# Side-chain changes in a minibinder for PxpA

The target is 5-oxoprolinase subunit PxpA.

Target sequence: MKTHLDLNADLGEGYPLDAQLMPLISSANIACGGHAGDVDSIRATVRLAHQHHVRIGAHPSYPDREGFGRKSMTLTPSQLVFSLTAQLWAIKAVSIEEGVSVAYVKPHGALYNDAARDPELARQIAQLIREIDPDLALMGLAGSELVLAGRNAGLTVIEEGFADRAYLPDGSLMPRDQPGAVLEQIDDVVVQALALSQRVDSLCLHGDNPAAIAQAQAIRTALQNAGIRISAFDDPRDAIVGDPALNEVALDSD

Starting binder sequence: SAFDELMDAFKKFLDALMDGSSTEADLKQAFKNLYLAFAAYSKATGLPPETLERFRKFYEKFK

Folding the sequences together gives this model.
Amino acid sequence: MKTHLDLNADLGEGYPLDAQLMPLISSANIACGGHAGDVDSIRATVRLAHQHHVRIGAHPSYPDREGFGRKSMTLTPSQLVFSLTAQLWAIKAVSIEEGVSVAYVKPHGALYNDAARDPELARQIAQLIREIDPDLALMGLAGSELVLAGRNAGLTVIEEGFADRAYLPDGSLMPRDQPGAVLEQIDDVVVQALALSQRVDSLCLHGDNPAAIAQAQAIRTALQNAGIRISAFDDPRDAIVGDPALNEVALDSD
Amino acid sequence: SAFDELMDAFKKFLDALMDGSSTEADLKQAFKNLYLAFAAYSKATGLPPETLERFRKFYEKFK
Repeated sequence: MKTHLDLNADLGEGYPLDAQLMPLISSANIACGGHAGDVDSIRATVRLAHQHHVRIGAHPSYPDREGFGRKSMTLTPSQLVFSLTAQLWAIKAVSIEEGVSVAYVKPHGALYNDAARDPELARQIAQLIREIDPDLALMGLAGSELVLAGRNAGLTVIEEGFADRAYLPDGSLMPRDQPGAVLEQIDDVVVQALALSQRVDSLCLHGDNPAAIAQAQAIRTALQNAGIRISAFDDPRDAIVGDPALNEVALDSD
Repeated sequence: SAFDELMDAFKKFLDALMDGSSTEADLKQAFKNLYLAFAAYSKATGLPPETLERFRKFYEKFK
């Protein structure tokens, strides 16, 4: 039985509640200038995550600020590579200036969803991440093409679930435009969060309005009451018990 | 600063990608400007040589 879980959320997107959301999570998906964000918002959000001991993740999108990265774009392979490289390096450069490091990548919106089902796009994304920095982990929908591509590229992968979404029997998400695709009742969301905690590495929390913050708090409280510790995906305190190599690496202060 | 110029170059490149009137030549020029800004930043900060080399490989592949 799993006894710990990462909680992630999207931040640096221009919503006013980031400071309320940051204490609830262990991983921050920070907008990198594609769908939202600029150098000032990236810097502020990186600082806030660091203050709360939250892992810093890049949240790159299709280059569609007007559509908030929610529409698929037809890009040439070069345009896709350039867009993602620019976004990933923007947050890496800000993090270098702030004396912190970027730990993972989670694509945003349409890019995330397209990569979950398109193995060629998934391979392009995973290969690009490895070429930029092979120490970056890749977060994607559990069981998706993106997670498979990340593993095949030799990246650490973080399998993600969504407590407020209906799942199809094959483990994929029900399309958002179908009735019942989004769970409306907090009790149903909490029941699903507890179930998912045993099958995924991270759950996504929402923080774009006060009701979302209340739901995030309810999920967090239910997990803790069930004996599940909220911790980052790479927290050394959660090393595999009895593995001296993992303990030695975690204690190496060089 | 070299950092401010790099951030400006990132913004300009993303803006060019979002601009439906941008030509392939426009995108390649913006990418060249981004590479030059990155190289200046790397020199100014003393970043490990492999960091710039990874970006240089992308530039050479797609210039």

Every structure and binding effect described here is computed rather than measured.

## L to R at position 17, L to A at position 47

Does this variant lose affinity for the target?

Prediction: Yes, a great deal. Binder L17 originally meets target P63, Q79 and S83, and L47 meets target I96. The variant cannot be placed reliably, and neither change can be blamed alone. The start remains the working design.

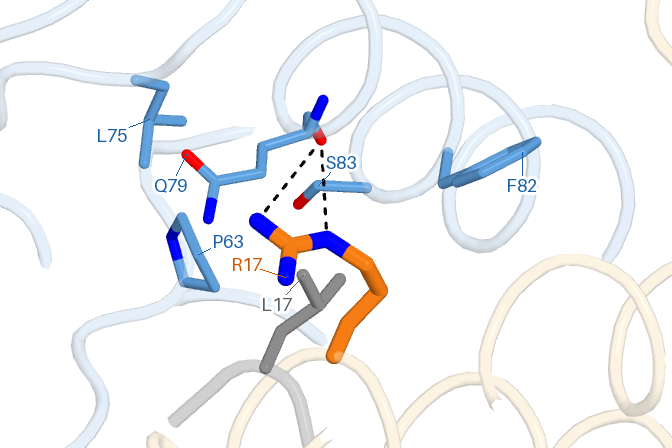
L to R at position 17, old side chain gray and new orange, with target P63, Q79 and S83 in blue. Throughout, dashed lines are the polar contacts of just the one model drawn; some don't hold up in repeat predictions, and the text doesn't count them.

## F to Y at position 3, L to D at position 14

Say we make both changes. Gain, loss, or no real change in binding?

Prediction: A large loss, so neither stays. Binder F3 lies against target V39, A93, V94 and E97, and L14 against target G33, A86 and Q87. No dependable bound structure emerges for the variant, perhaps because burying polar groups is costly.

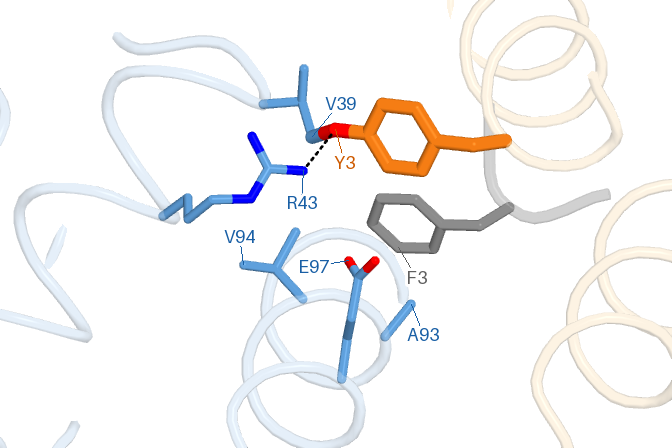
F to Y at position 3, with target V39, A93, V94 and E97.

## F to L at position 58

True or false: this change boosts affinity.

Prediction: True, and L58 enters the working design. Leucine keeps the ring's contacts with target L128 and I132 but gives up V81 and E131, while binder L34 reaches target A86. The smaller side chain may let the helices settle better.

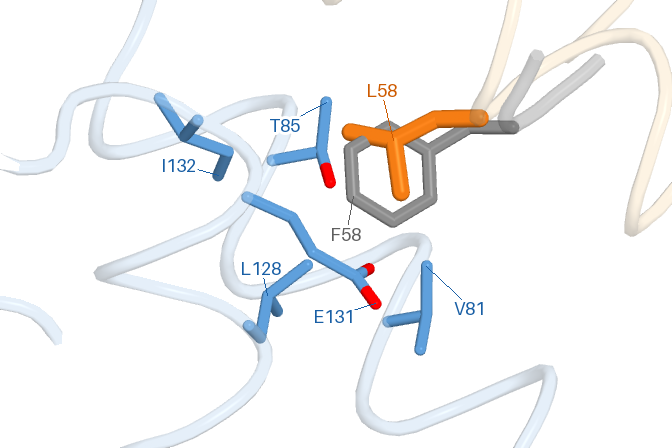
F to L at position 58, with target V81, L128, E131 and I132.

## Y to K at position 41

Is this variant expected to keep, gain or lose binding?

Prediction: Likely to lose binding, so Y41 stays. Tyrosine rests against target E97 and hydrogen-bonds to it, whereas lysine forms a salt bridge. Charge pairing apparently cannot replace the ring's packing.

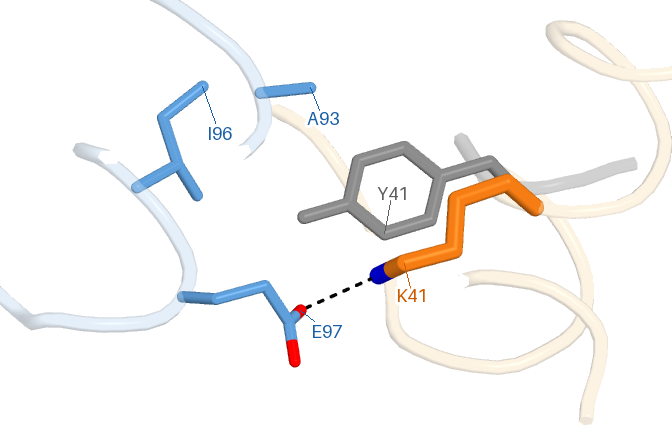
Y to K at position 41, with target A93, I96 and E97.

## F to G at position 13, Y to G at position 41

Does the double glycine variant lose affinity?

Prediction: Yes, heavily, and it is dropped. Binder position 13 loses target F82 and A86, and position 41 loses target E97. Glycine offers no side chain for packing and may also destabilize both helices.

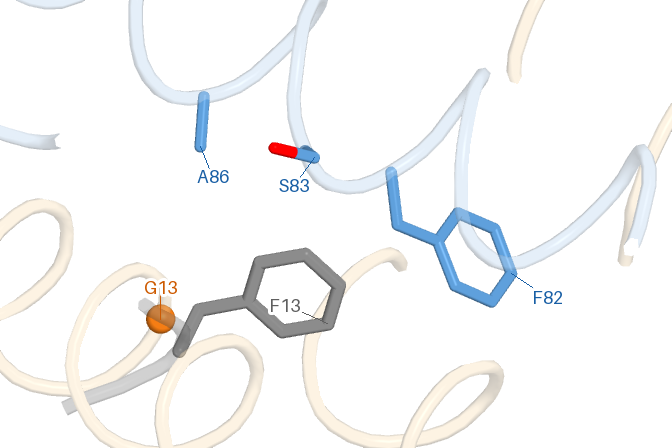
F to G at position 13, with target F82, S83 and A86.

## L to G at position 27

Say we put glycine here. Gain, loss, or no real change?

Prediction: No real change, and L27 stays. This helix 2 leucine only grazes target Q79, so glycine, which makes no lasting contact, probably gives up little.

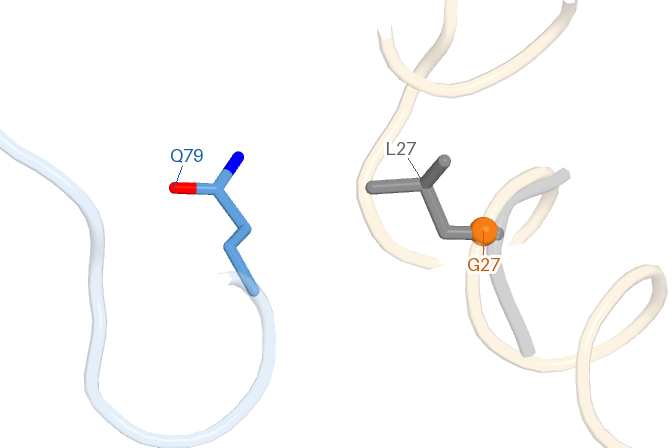
L to G at position 27, with target Q79.

## M to L at position 7

True or false: this variant binds more tightly.

Prediction: False; affinity goes down, and M7 stays. Both side chains touch target V39. The shifts elsewhere also appear in the neutral position 27 variant, so the contacts do not explain this loss.

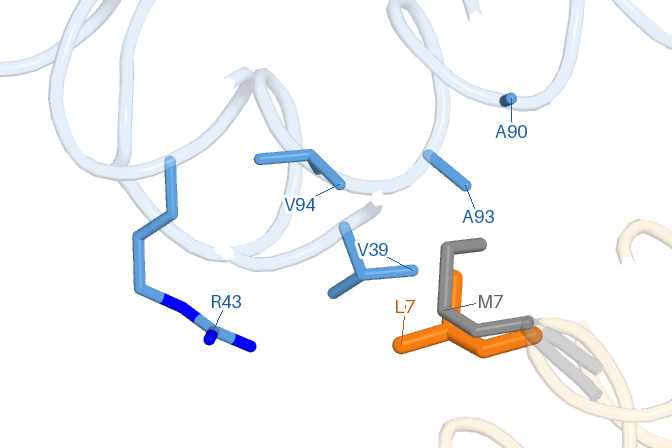
M to L at position 7, with target V39, A90 and V94.

## F to I at position 62

Should we expect this variant to keep, gain or lose binding?

Prediction: Likely to lose binding, so F62 remains. The ring spans target S78, V81 and F82, while isoleucine misses S78. The end of helix 3 seems to benefit from a broad hydrophobic side chain.

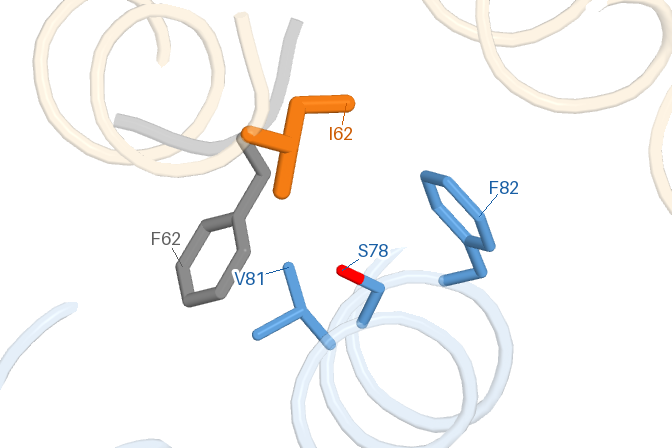
F to I at position 62, with target S78, V81 and F82.

## L to T at position 27, F to K at position 62

Does this pair of changes cost affinity?

Prediction: Yes, and neither is kept. The binder gives up its light touch on target Q79 at position 27 and its packing against target S78, V81 and F82 at position 62. Since position 27 tolerates glycine, K62 is the likelier cause, though it is not tested alone.

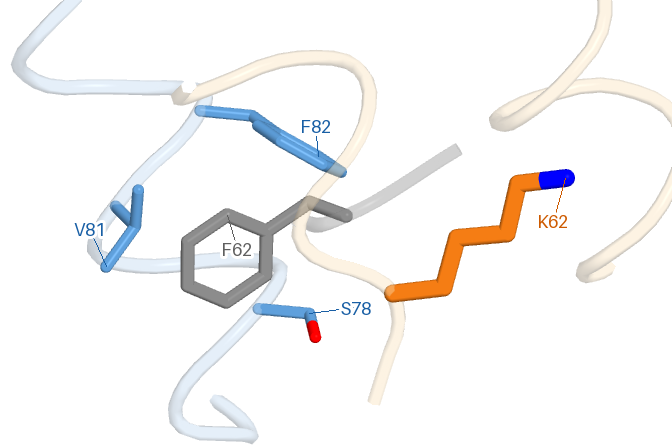
F to K at position 62, with target S78, V81 and F82.

## L to N at position 14, F to Y at position 31

Say we introduce both. Gain, loss, or no real change?

Prediction: Loss, and the working design stands. Binder L14 sits against target G33, A86 and Q87, but asparagine only brushes G33 and A86. Either ring at position 31 meets target F82. This points toward position 14 without isolating it.

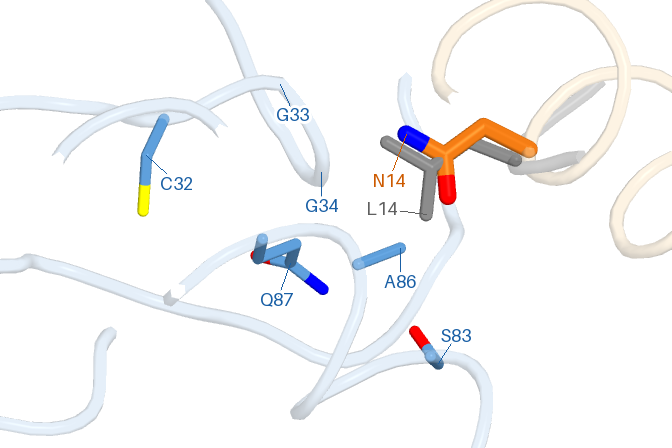
L to N at position 14, with target G33, A86 and Q87.

## T to R at position 45

True or false: arginine here raises affinity.

Prediction: True, by a wide margin, and R45 joins the working design. Threonine scarcely reaches target E97. Arginine forms a salt bridge with it, lies against target I96 and hydrogen-bonds to that residue's backbone. Its length and positive charge both appear to suit this site.

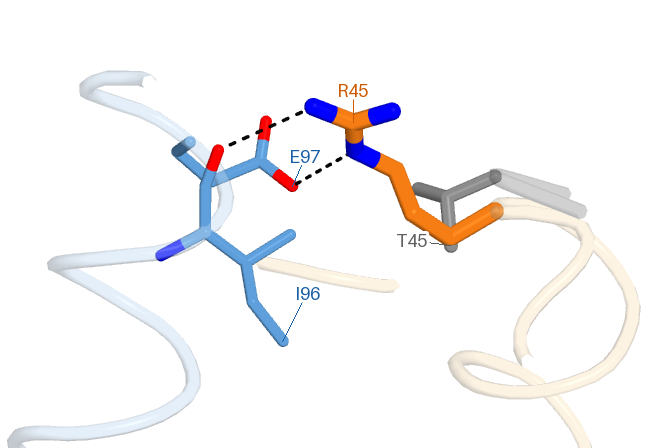
T to R at position 45, with target I96 and E97.

## F to L at position 13, L to F at position 34

Is this variant expected to keep, gain or lose binding?

Prediction: Likely to gain binding, and both changes carry forward. Binder F13 by now contacts only target F82, and leucine adds A86. At position 34, a faint touch on target A86 becomes packing against T85, A86 and W89. Together they may fill this largely hydrophobic surface better.

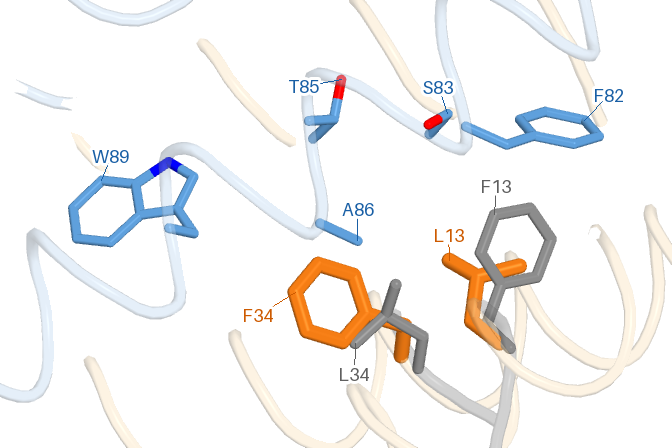
F to L at position 13 and L to F at position 34, with target F82, T85, A86 and W89.

## Y to F at position 41

Does removing this hydroxyl lose affinity?

Prediction: No, affinity is about preserved, and Y41 stays. The hydrogen bonds to target E97 and the A93 backbone disappear, and binder R45 loses its hold on target I96, but the new ring meets A93 and I96. With R45 present, the ring seems to matter more than its hydroxyl.

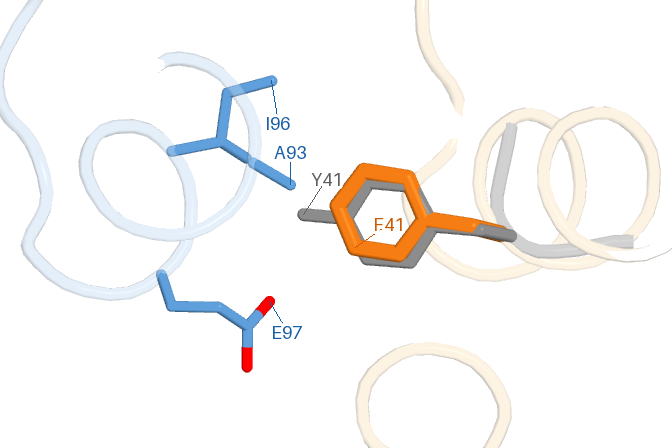
Y to F at position 41, with target A93, I96 and E97.

## F to K at position 10

Say we place lysine here. Gain, loss, or no real change?

Prediction: No real change, and F10 is retained. Both side chains contact target A86 and A90, so lysine's hydrocarbon stem may stand in for the ring.

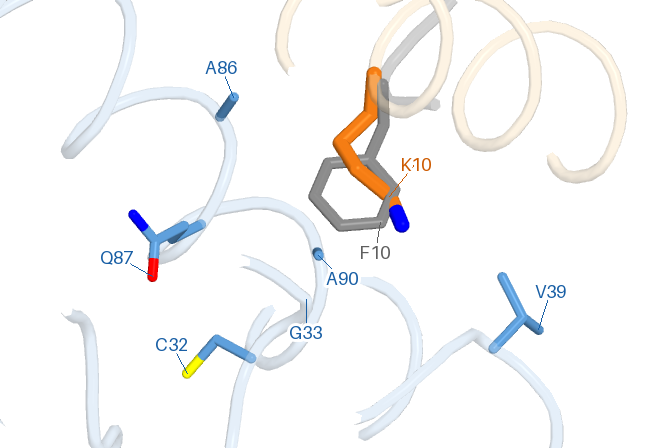
F to K at position 10, with target A86 and A90.

## F to L at position 34

True or false: restoring leucine boosts affinity.

Prediction: False; affinity stays about level, and F34 remains. Leucine keeps target A86 but lets go of T85 and W89. Because this variant still carries L13, that residue may supply much of the earlier paired gain.

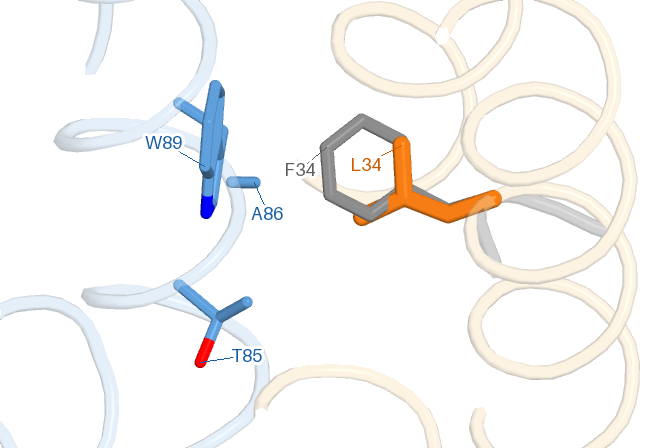
F to L at position 34, with target T85, A86 and W89.

## F to K at position 3

Would you expect this variant to keep, gain or lose binding?

Prediction: Likely to lose a great deal, so F3 stays. Lysine keeps target V39 and forms a salt bridge with D40, but abandons A93, V94 and E97 and sits near the target's positive R43. Lost packing and charge repulsion probably outweigh the new bridge.

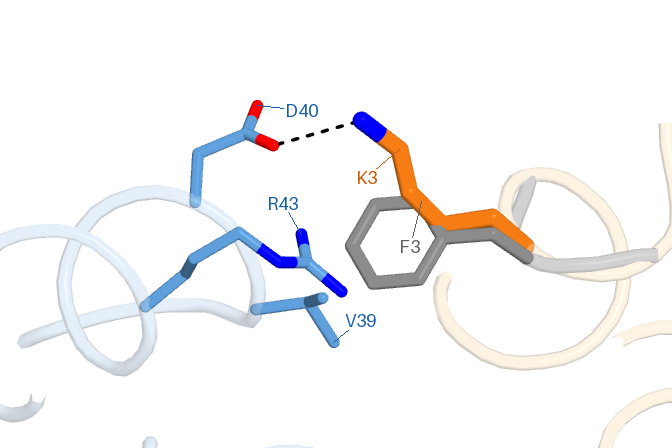
F to K at position 3, the old binder overlaid on the new pose, with target V39, D40 and R43.

## The resulting design and what PxpA favors

The best design carries L13, F34, R45 and L58, and is predicted to bind far better than the start, with a confidently modelled interface.

Final sequence: SAFDELMDAFKKLLDALMDGSSTEADLKQAFKNFYLAFAAYSKARGLPPETLERFRKLYEKFK

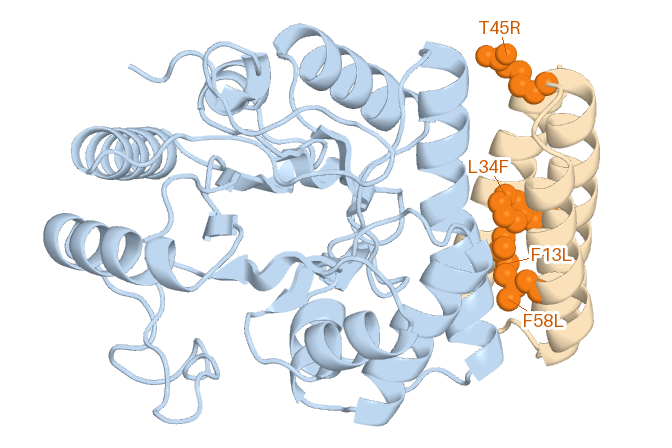
The whole final complex, target pale blue and binder pale orange, with side chains that differ from the start as orange spheres.

The predictions favor a hydrophobic binder face along the target helix bearing F82, A86, W89 and A93. On the binder, they prefer phenylalanine at positions 3 and 62, methionine at 7, and leucine over phenylalanine at 58 and probably 13. Paired changes also support keeping leucine at 14, 17 and 47. Beside target I96 and E97, they favor arginine at binder position 45 and an aromatic ring at 41.

Binder positions 10, 27 and 34 tolerate the single changes tried. The predictions argue against putting glycine or polar residues at the main packing positions, and against trading the ring at 3 or 41 for lysine, even when a salt bridge results.